# Minibinder variants against a Pentapetalae Fe2OG dioxygenase domain-containing protein

Target sequence: MAEPLIPTVDLSPFTKNDEDGKKKAMEVITKACSEYGFFQIVNHGVPINLLQRALDLSKVFFEYPSDEKLKSSPASNAPLPAGYNTQPQQSPDKNEYLLMFPPGSTFNVFPQNPPDFRVLEDVFSKLTETGLLVETIVNQCLGLPPNFLKEYNHDRSWDFMVALRYFPATESENNGLTEHEDSNCISLVFQDEAGGLEVSKDGEWIPVIPAKGTLVVNISDVIQKNASNLMCFPTKLAKRI

Starting binder: EKYPLKNGNKKLIKFLKFMLGEDEELTEEELDELEDLYEEFERLVENGDDQLASFMKYMSQFSEFMRRKRQ

Predicted complex (target, then binder):
């Protein structure tokens, strides 16, 4: 029986108030945080059909012609890249993305097509709930003062969600998303069955194998993707914690 | 104007109004620092760096700045 490369944790004990299950889950998370900076979760409270529908709607959108997608782009004078974006032509990263702020943010630009695209607001809300649960658990696992991460991240209006499409890599192209240095982020990542997500550990890239019903929790700020579609929900975390 | 900036960056003014509303008091020095951060973000993208990664870096720097100011 092979051990998974990245540990998977069942979160149901936290919703069922199962104290023995909570202790076991927290031991796994504590070890994963010290060894990897990331782990996978199941029974996380986000309906899998909802995540899949959001990913499917995003795939349909990205397959439209450029002139249709550009209708959902930020205004030229917008300060934030809410809506549809492509990378600069000279960028080594070859991807496109939809970025959104929390539901009700007037800055958001949502595609009118495909119909029902605003289902992604429900996904955002569910990921927020799961992100808060994960934040609480991680706060304990890291031995931080009670509510430290909650107080650090008190203004959730700055959270955002991204649907990403990576273009297929060639020998002359990079792996889709430039490694970033900032470690202030807890991210929840959902990838499609094609996979391609990699995370960094000790200078090595570790593939994350897609598994039904899983989300990836990334406590480090280093995320790299070679191909396929994924959705990211970054949240803030202090680096020196 | 609510957030008078040394360089008058109109996009940053819109950003600050969106993120902070009307309630935040910022000194001239704080506004200068925020404008420097935002203009670095703009330069990275203009020079061809990954736009999403540059945005995530900026949002993290902005969040850290606001955390220090409020505490």
């Amino acid at each position: 029986m092979a051990e998974p490369l990245i540990p998977t944790v069942d979160l149901s004990p936290f919703t069922k108030n199962d104290e023995d299950g909570k202790k076991k889950a927290m031991e796994v998370i504590t070890k994963a945080c010290s060894e990897y900076g990331f782990f996978q979760i199941v029974n996380h409270g986000v309906p899998i059909n909802l995540l899949q529908r959001a990913l499917d709607l995003s795939k349909v959108f990205f397959e439209y012609p450029s002139d249709e997608k550009l209708k959902s782009s930020p205004a030229s004078n917008a300060p934030l890249p809410a809506g549809y974006n492509t990378q600069p032509q000279q960028s080594p990263d070859k991807n496109e993305y939809l970025l959104m702020f929390p539901p009700g943010s007037t800055f958001n630009v949502f595609p009118q097509n495909p119909p029902d695209f605003r289902v992604l607001e429900d996904v955002f809300s569910k990921l927020t709930e799961t992100g808060l649960l994960v934040e609480t658990i991680v706060n304990q696992c890291l031995g931080l003062p009670p509510n430290f991460l909650k107080e650090y991240n008190h203004d959730r209006s700055w959270d955002f969600m991204v649907a990403l499409r990576y273009f297929p890599a060639t020998e002359s192209e990079n792996n889709g998303l430039t490694e970033h240095e900032d470690s202030n982020c807890i991210s929840l990542v959902f990838q499609d069955e094609a996979g391609g997500l990699e995370v960094s550990k000790d200078g090595e890239w570790i593939p994350v194998i897609p598994a039904k019903g899983t989300l990836v929790v990334n406590i480090s700020d280093v995320i790299q993707k070679n191909a396929s579609n994924l959705m990211c929900f970054p949240t803030k975390l202090a680096k020196r914690i | 104007e609510k957030y008078p900036l040394k360089n008058g960056n109109k996009k940053l003014i819109k950003f600050l109004k969106f993120m902070l509303g009307e309630d935040e008091e910022l000194t001239e020095e704080e506004l200068d620092e925020l404008e420097d951060l935002y203009e670095e973000f703009e330069r990275l993208v203009e020079n061809g760096d990954d736009q999403l990664a540059s945005f995530m870096k900026y949002m993290s720097q902005f969040s850290e700045f606001m955390r220090r100011k409020r505490q």

All structures and binding effects here are computed predictions, not experimental measurements.

## Around the loop before binder helix 3

Q: The starting binder is the first reference for comparison. Its loop residue Asp50 hydrogen-bonds to target Gln87 near the like-charged Asp93, and its Phe62 (helix 3) touches target Trp158. What do the replacements Asp50Lys and Phe62Leu do?

A: They are predicted to be strongly deleterious. Leu62 still meets target Trp158, but Lys50 loses the hydrogen bond, which may matter more than relieving charge repulsion.

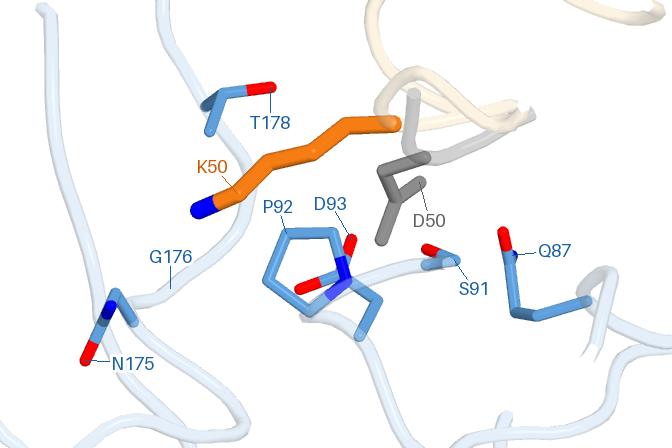
Asp50Lys near target Gln87, Pro92 and Asp93, with the old side chain gray, the new orange and target residues blue. Here and below, any dashes link polar atoms that lie close in one sampled model; the description keeps to bonds found in a majority of the models.

Q: Loop residue Gly48 grazes target Pro88 and Gln90, while Gln51 (helix 3) hydrogen-bonds to target Gln87 and Tyr97. How do Gly48Asn and Gln51Val fare?

A: The variant is a poorer predicted binder. Asn48 gains a hydrogen bond to target Gln90, but nonpolar Val51 loses the one to target Tyr97, a plausible cost.

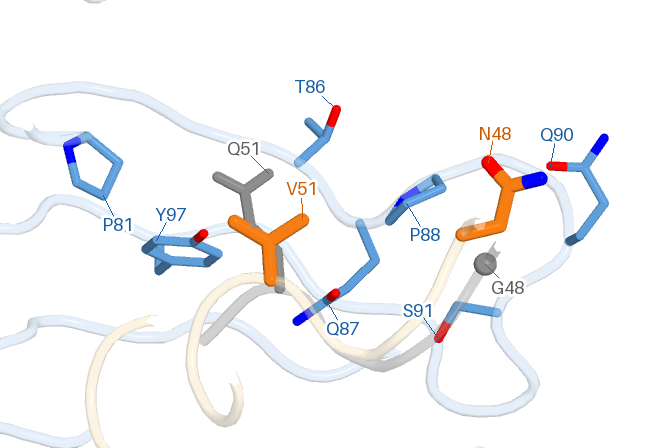
Gln51Val and Gly48Asn near target Gln87, Gln90 and Tyr97.

Q: Phe18 (helix 1) rests on target Leu80 and Phe107, and Ala53 (helix 3) skims target Thr178. What about Phe18Glu with Ala53Lys?

A: This variant is more likely to bind, by the model, and becomes the reference. Glu18 hydrogen-bonds to target Thr106, and Lys53 reaches target His180. Either could contribute.

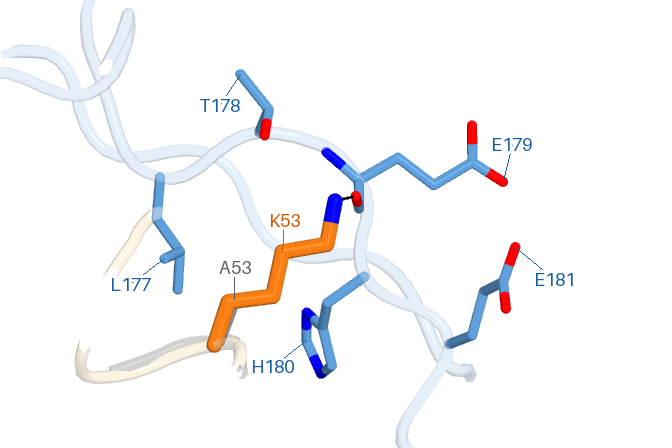
Ala53Lys near target Thr178 and His180.

Q: Met19 (helix 1) lies against target Phe107 and Trp158, and Gly48 now shares a backbone hydrogen bond with target Ser91. What follows from Met19Glu and Gly48Leu?

A: Binding is much less likely, by the model. The binder shifts, Leu48 touches target Gln90, and Glu19 finds no stable partner. A carboxylate probably suits the aromatic patch poorly.

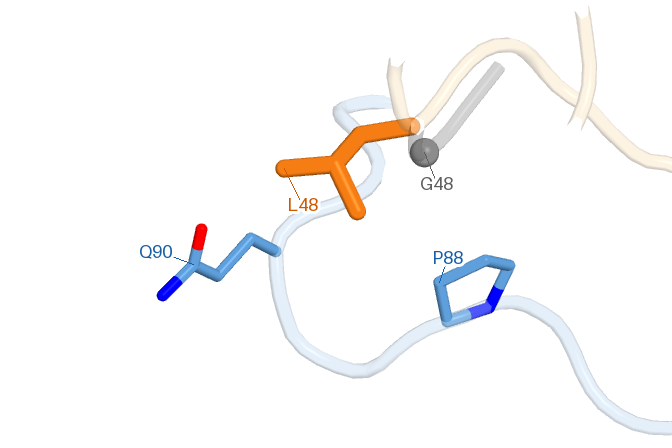
Gly48Leu near target Pro88 and Gln90.

## Along helix 3 and its neighbors

Q: Met19 touches target Phe107 and Trp158, while Leu52 (helix 3) sits against target Tyr97, Val162 and Leu164. How do Met19Phe and Leu52Trp compare?

A: They give a much poorer predicted binder. Those contacts persist, and Trp52 adds target Leu177 and Cys232, so the contacts alone do not explain the result.

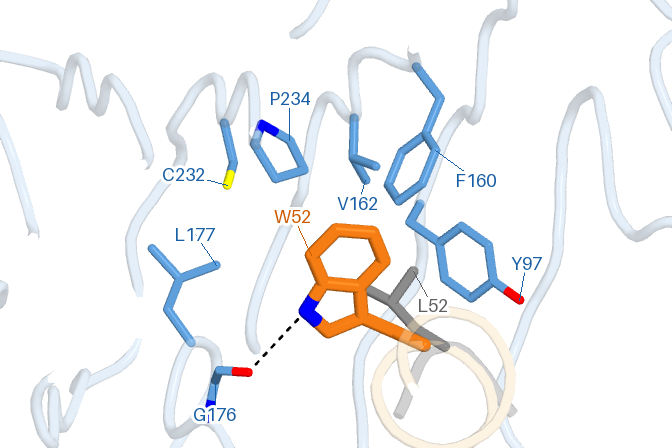
Leu52Trp near target Tyr97, Val162, Leu177 and Cys232.

Q: On helix 3, Ser63 touches target Trp158 and Arg67 hydrogen-bonds to target Tyr152. What do Ser63Arg and Arg67Tyr do?

A: The pair is predicted to be beneficial and enters the reference. Arg63 forms a salt bridge with target Asp159, and Tyr67 lies against target Phe148 and Tyr152. Charge pairing and aromatic packing may both help.

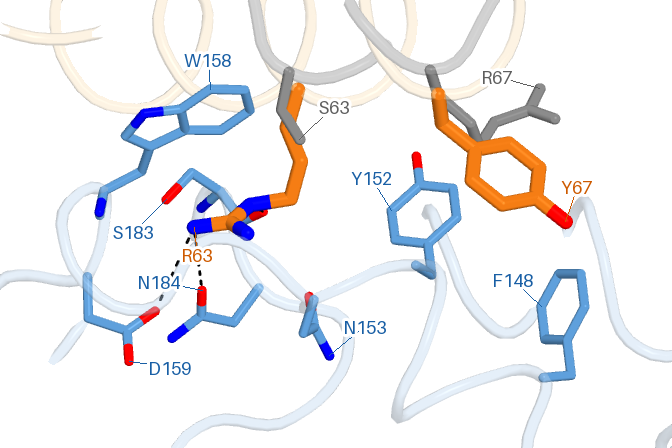
Ser63Arg and Arg67Tyr near target Phe148, Tyr152 and Asp159.

Q: Loop residue Leu20 now touches target Trp158, and Lys53 forms a salt bridge with target Asp93. What happens with Leu20Val and Lys53Ala?

A: The change is predicted to be neutral, and the reference stays. Both interactions vanish, so neither seems essential. This hints that Glu18 mattered more than Lys53 earlier.

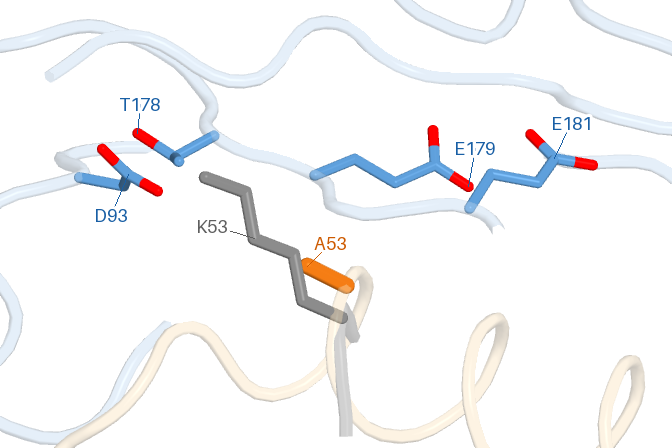
Lys53Ala near target Asp93 and Thr178.

Q: Loop residue Gly21 has no lasting target contact, while Gln51 touches target Asn85 and hydrogen-bonds to Gln87 and Tyr97. How do Gly21Pro and Gln51Thr fare?

A: The variant is a better predicted binder and becomes the reference. Thr51 keeps the hydrogen bonds and meets target Pro88. Pro21 has no stable contact but may stiffen its loop, so the credit cannot be assigned.

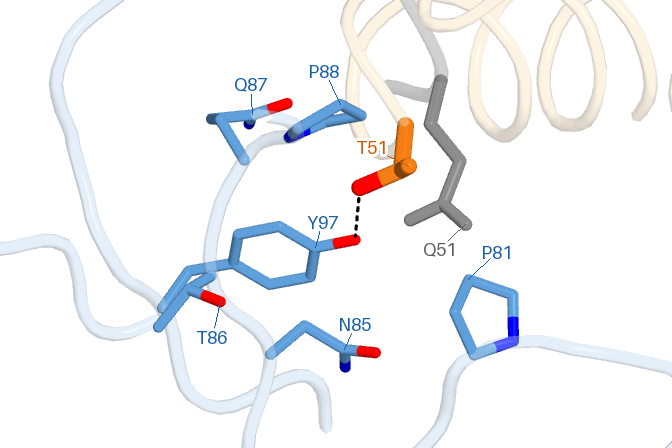
Gln51Thr near target Gln87, Pro88 and Tyr97.

## The target's loops and strand surface

Q: Tyr38 (helix 2) rests on target Pro79 and hydrogen-bonds to its backbone, while Gly48 brushes target Pro88, Gln90 and Ser91. What about Tyr38Ile with Gly48Gln?

A: By the model, this variant is far less likely to bind. Gln48 hydrogen-bonds to target Gln90, but Ile38, shorter and without a hydroxyl, loses target Pro79. Losing that anchor or glycine's flexibility could be responsible.

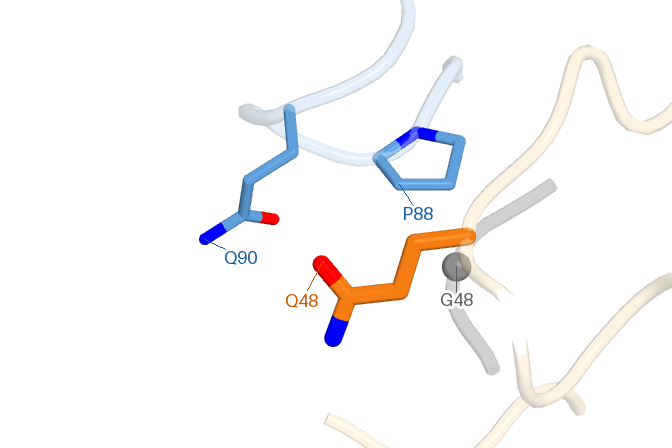
Gly48Gln near target Pro88 and Gln90.

Q: Met19 now nestles among target Phe101, Phe107 and Trp158, and Asp50 hydrogen-bonds to target Gln87. What do Met19Leu and Asp50Arg do?

A: Together they are predicted to be strongly deleterious. Leu19 loses target Phe101 and a backbone hydrogen bond to target Trp158. Arg50 gives up target Gln87, as Lys50 did, again suggesting that bond matters.

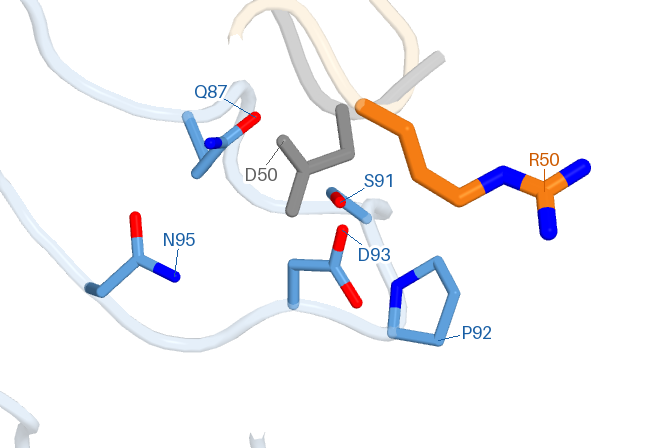
Asp50Arg near target Gln87, Pro92 and Asp93.

Q: Phe55 (helix 3) fits among target Leu80, Pro81, Leu99, Phe101 and Phe160, beside the aromatic patch that holds the binder's Met19. How do Met19Tyr and Phe55Gln compare?

A: The result is a much poorer predicted binder in a shifted position. Tyr19 retains only target Trp158. Gln55 hydrogen-bonds to target Tyr97, which probably cannot repay the lost hydrophobic packing.

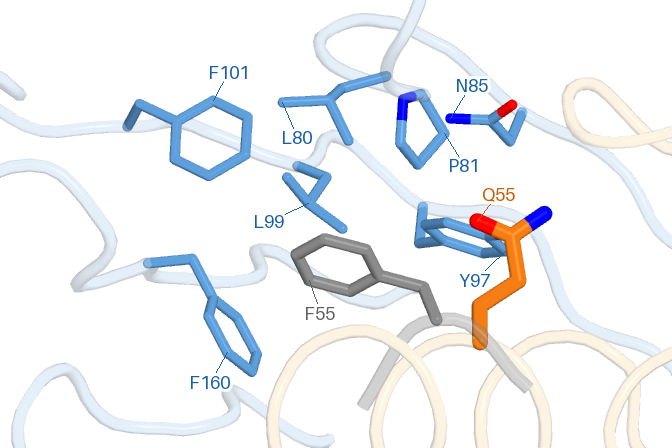
Phe55Gln near target Pro81, Tyr97, Leu99 and Phe160.

Q: Leu20 now only grazes target Trp158, and Leu52 contacts target Tyr97, Val162, Leu164 and Leu177. What follows from Leu20His and Leu52Val?

A: Binding is less likely, by the model. His20 has no lasting contact, and Val52 falls short of target Leu164 and Leu177. With the tryptophan variant, this suggests leucine's size suits the site.

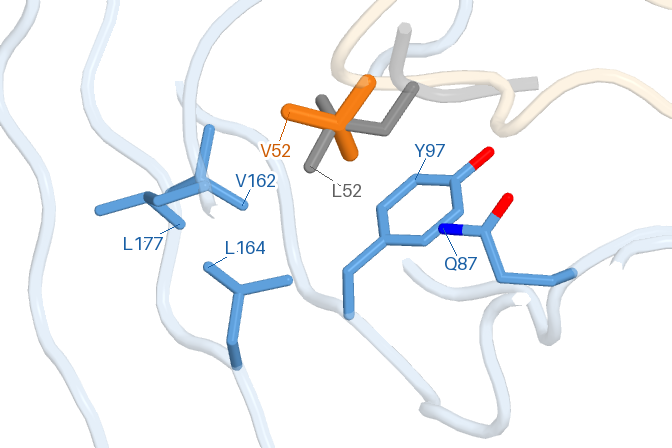
Leu52Val near target Tyr97, Val162, Leu164 and Leu177.

## The aromatic patches and their edges

Q: Phe41 (helix 2) lightly touches target Pro79 and Pro81, and Glu64 (helix 3) skims target Tyr152 and Lys239. What happens with Phe41Val and Glu64Tyr?

A: The pair is predicted to be strongly deleterious. Tyr64 meets target Tyr152, Val41 loses contact, and the binder shifts. Such faint original contacts explain little, though Phe41 might support the binder's fold.

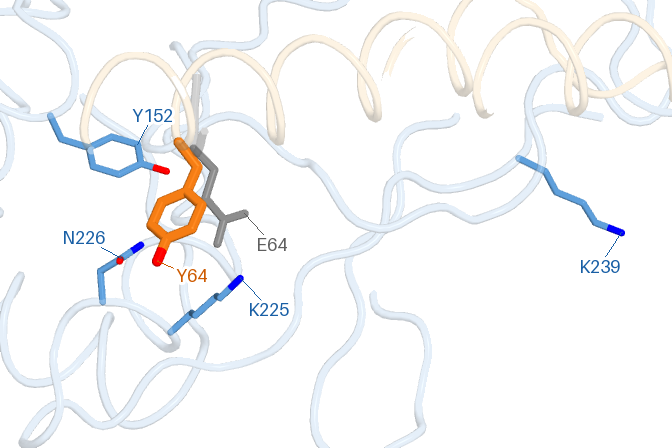
Glu64Tyr near target Tyr152 and Lys239.

Q: Glu18 hydrogen-bonds to target Ser105 and Thr106, while Met19 contacts target Phe101, Phe107 and Trp158. How do Glu18Leu and Met19Lys fare?

A: They make a poorer predicted binder. The binder moves, Leu18 disengages, and Lys19 trades the aromatic patch for target Asp155 and Ser157. Its salt bridge and hydrogen bond there apparently do not compensate.

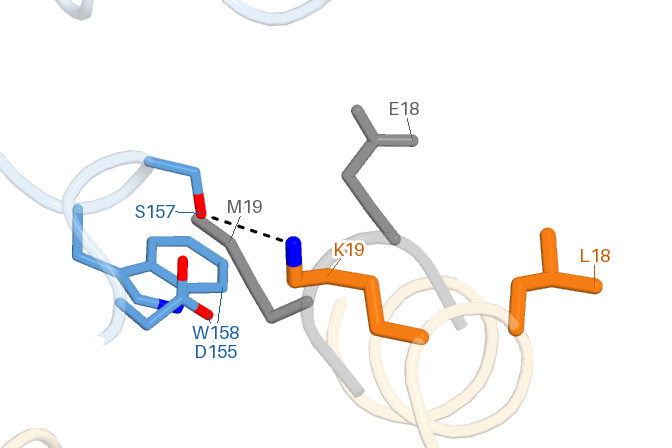
Met19Lys and Glu18Leu near target Asp155, Ser157 and Trp158, with the old binder laid onto the new pose.

Q: Phe62 leans on target Trp158, and Tyr67 on target Phe148 and Tyr152. What do Phe62Gly and Tyr67Glu do?

A: These replacements are predicted to be deleterious. Gly62 hardly reaches target Trp158, and Glu67 hydrogen-bonds to target Tyr152 but loses Phe148. Reduced aromatic packing is a likely cause, and glycine may also weaken the helix.

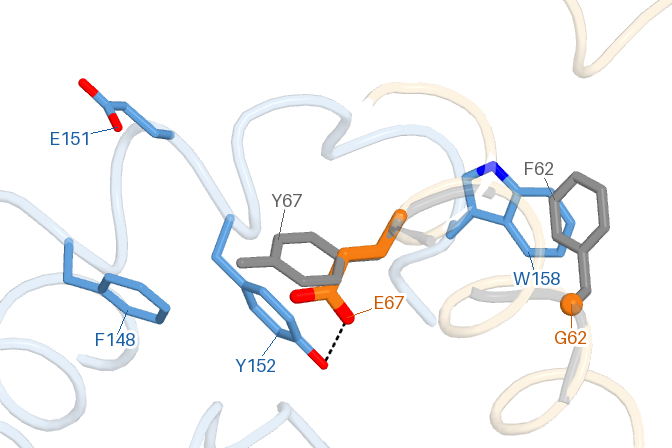
Tyr67Glu and Phe62Gly near target Phe148, Tyr152 and Trp158.

Q: Leu20 brushes target Trp158, and Ser60 (helix 3) hydrogen-bonds to target Lys236. What about Leu20Ala with Ser60Ala?

A: The variant is about as likely to bind, by the model, so the reference stays. Both contacts disappear, suggesting that they contribute little.

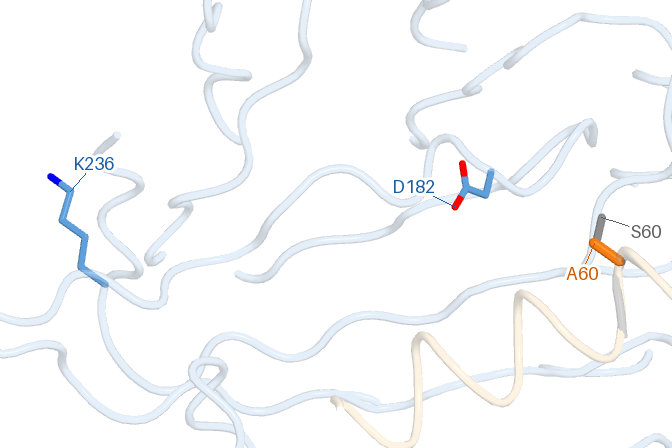
Ser60Ala near target Asp182 and Lys236.

Q: Phe55 occupies the hydrophobic site around target Leu99 and Phe160, and Tyr67 touches target Phe148 and Tyr152. How do Phe55His and Tyr67Arg compare?

A: This is a far poorer predicted binder. The binder shifts, and Arg67 loses target Phe148. Like glutamine, His55 exchanges most of its packing for a hydrogen bond to target Tyr97, probably an unfavorable trade.

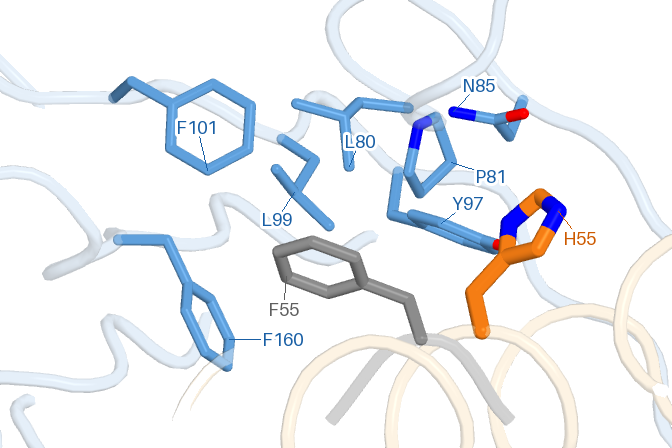
Phe55His near target Pro81, Asn85, Tyr97 and Phe160.

## What this target wants from a binder

The best design carries Phe18Glu, Gly21Pro, Gln51Thr, Ala53Lys, Ser63Arg and Arg67Tyr. It is a far better predicted binder than the start, with a confidently modelled interface.

Final binder: EKYPLKNGNKKLIKFLKEMLPEDEELTEEELDELEDLYEEFERLVENGDDTLKSFMKYMSQFREFMYRKRQ

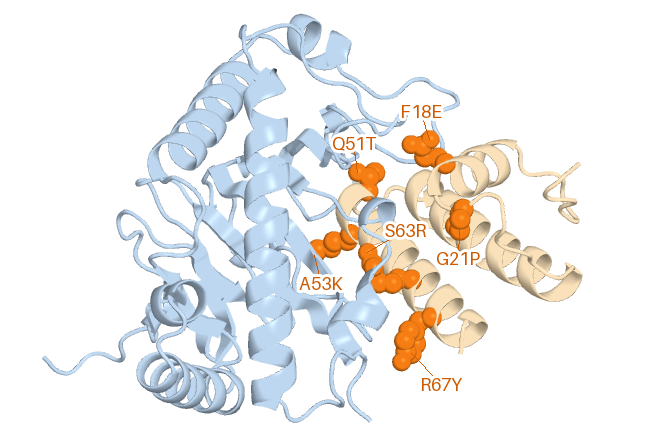
The final complex, with the target pale blue, the binder pale orange and side chains that differ from the start as orange spheres.

Because replacements came in pairs, preferences at single positions are inferences. The predictions favor a hydrophobic center: Phe55 against target Leu99 and Phe160, medium-sized Leu52 against target Val162 and Leu164, and flexible Met19 among target Phe101, Phe107 and Trp158. They also favor aromatic side chains at binder positions 38, 62 and 67, facing target Pro79, Trp158 and Phe148 respectively.

Around this center, the favored polar partners are Glu18 for target Ser105 and Thr106, Asp50 for target Gln87, Thr51 for target Tyr97, and Arg63 for target Asp159. Binder positions 20, 53 and 60 appear more tolerant.

The predictions argue against polar side chains at binder position 55, positive charge at 50, resizing Leu52, replacing Met19 or Gly48, and combining Phe41Val with Glu64Tyr.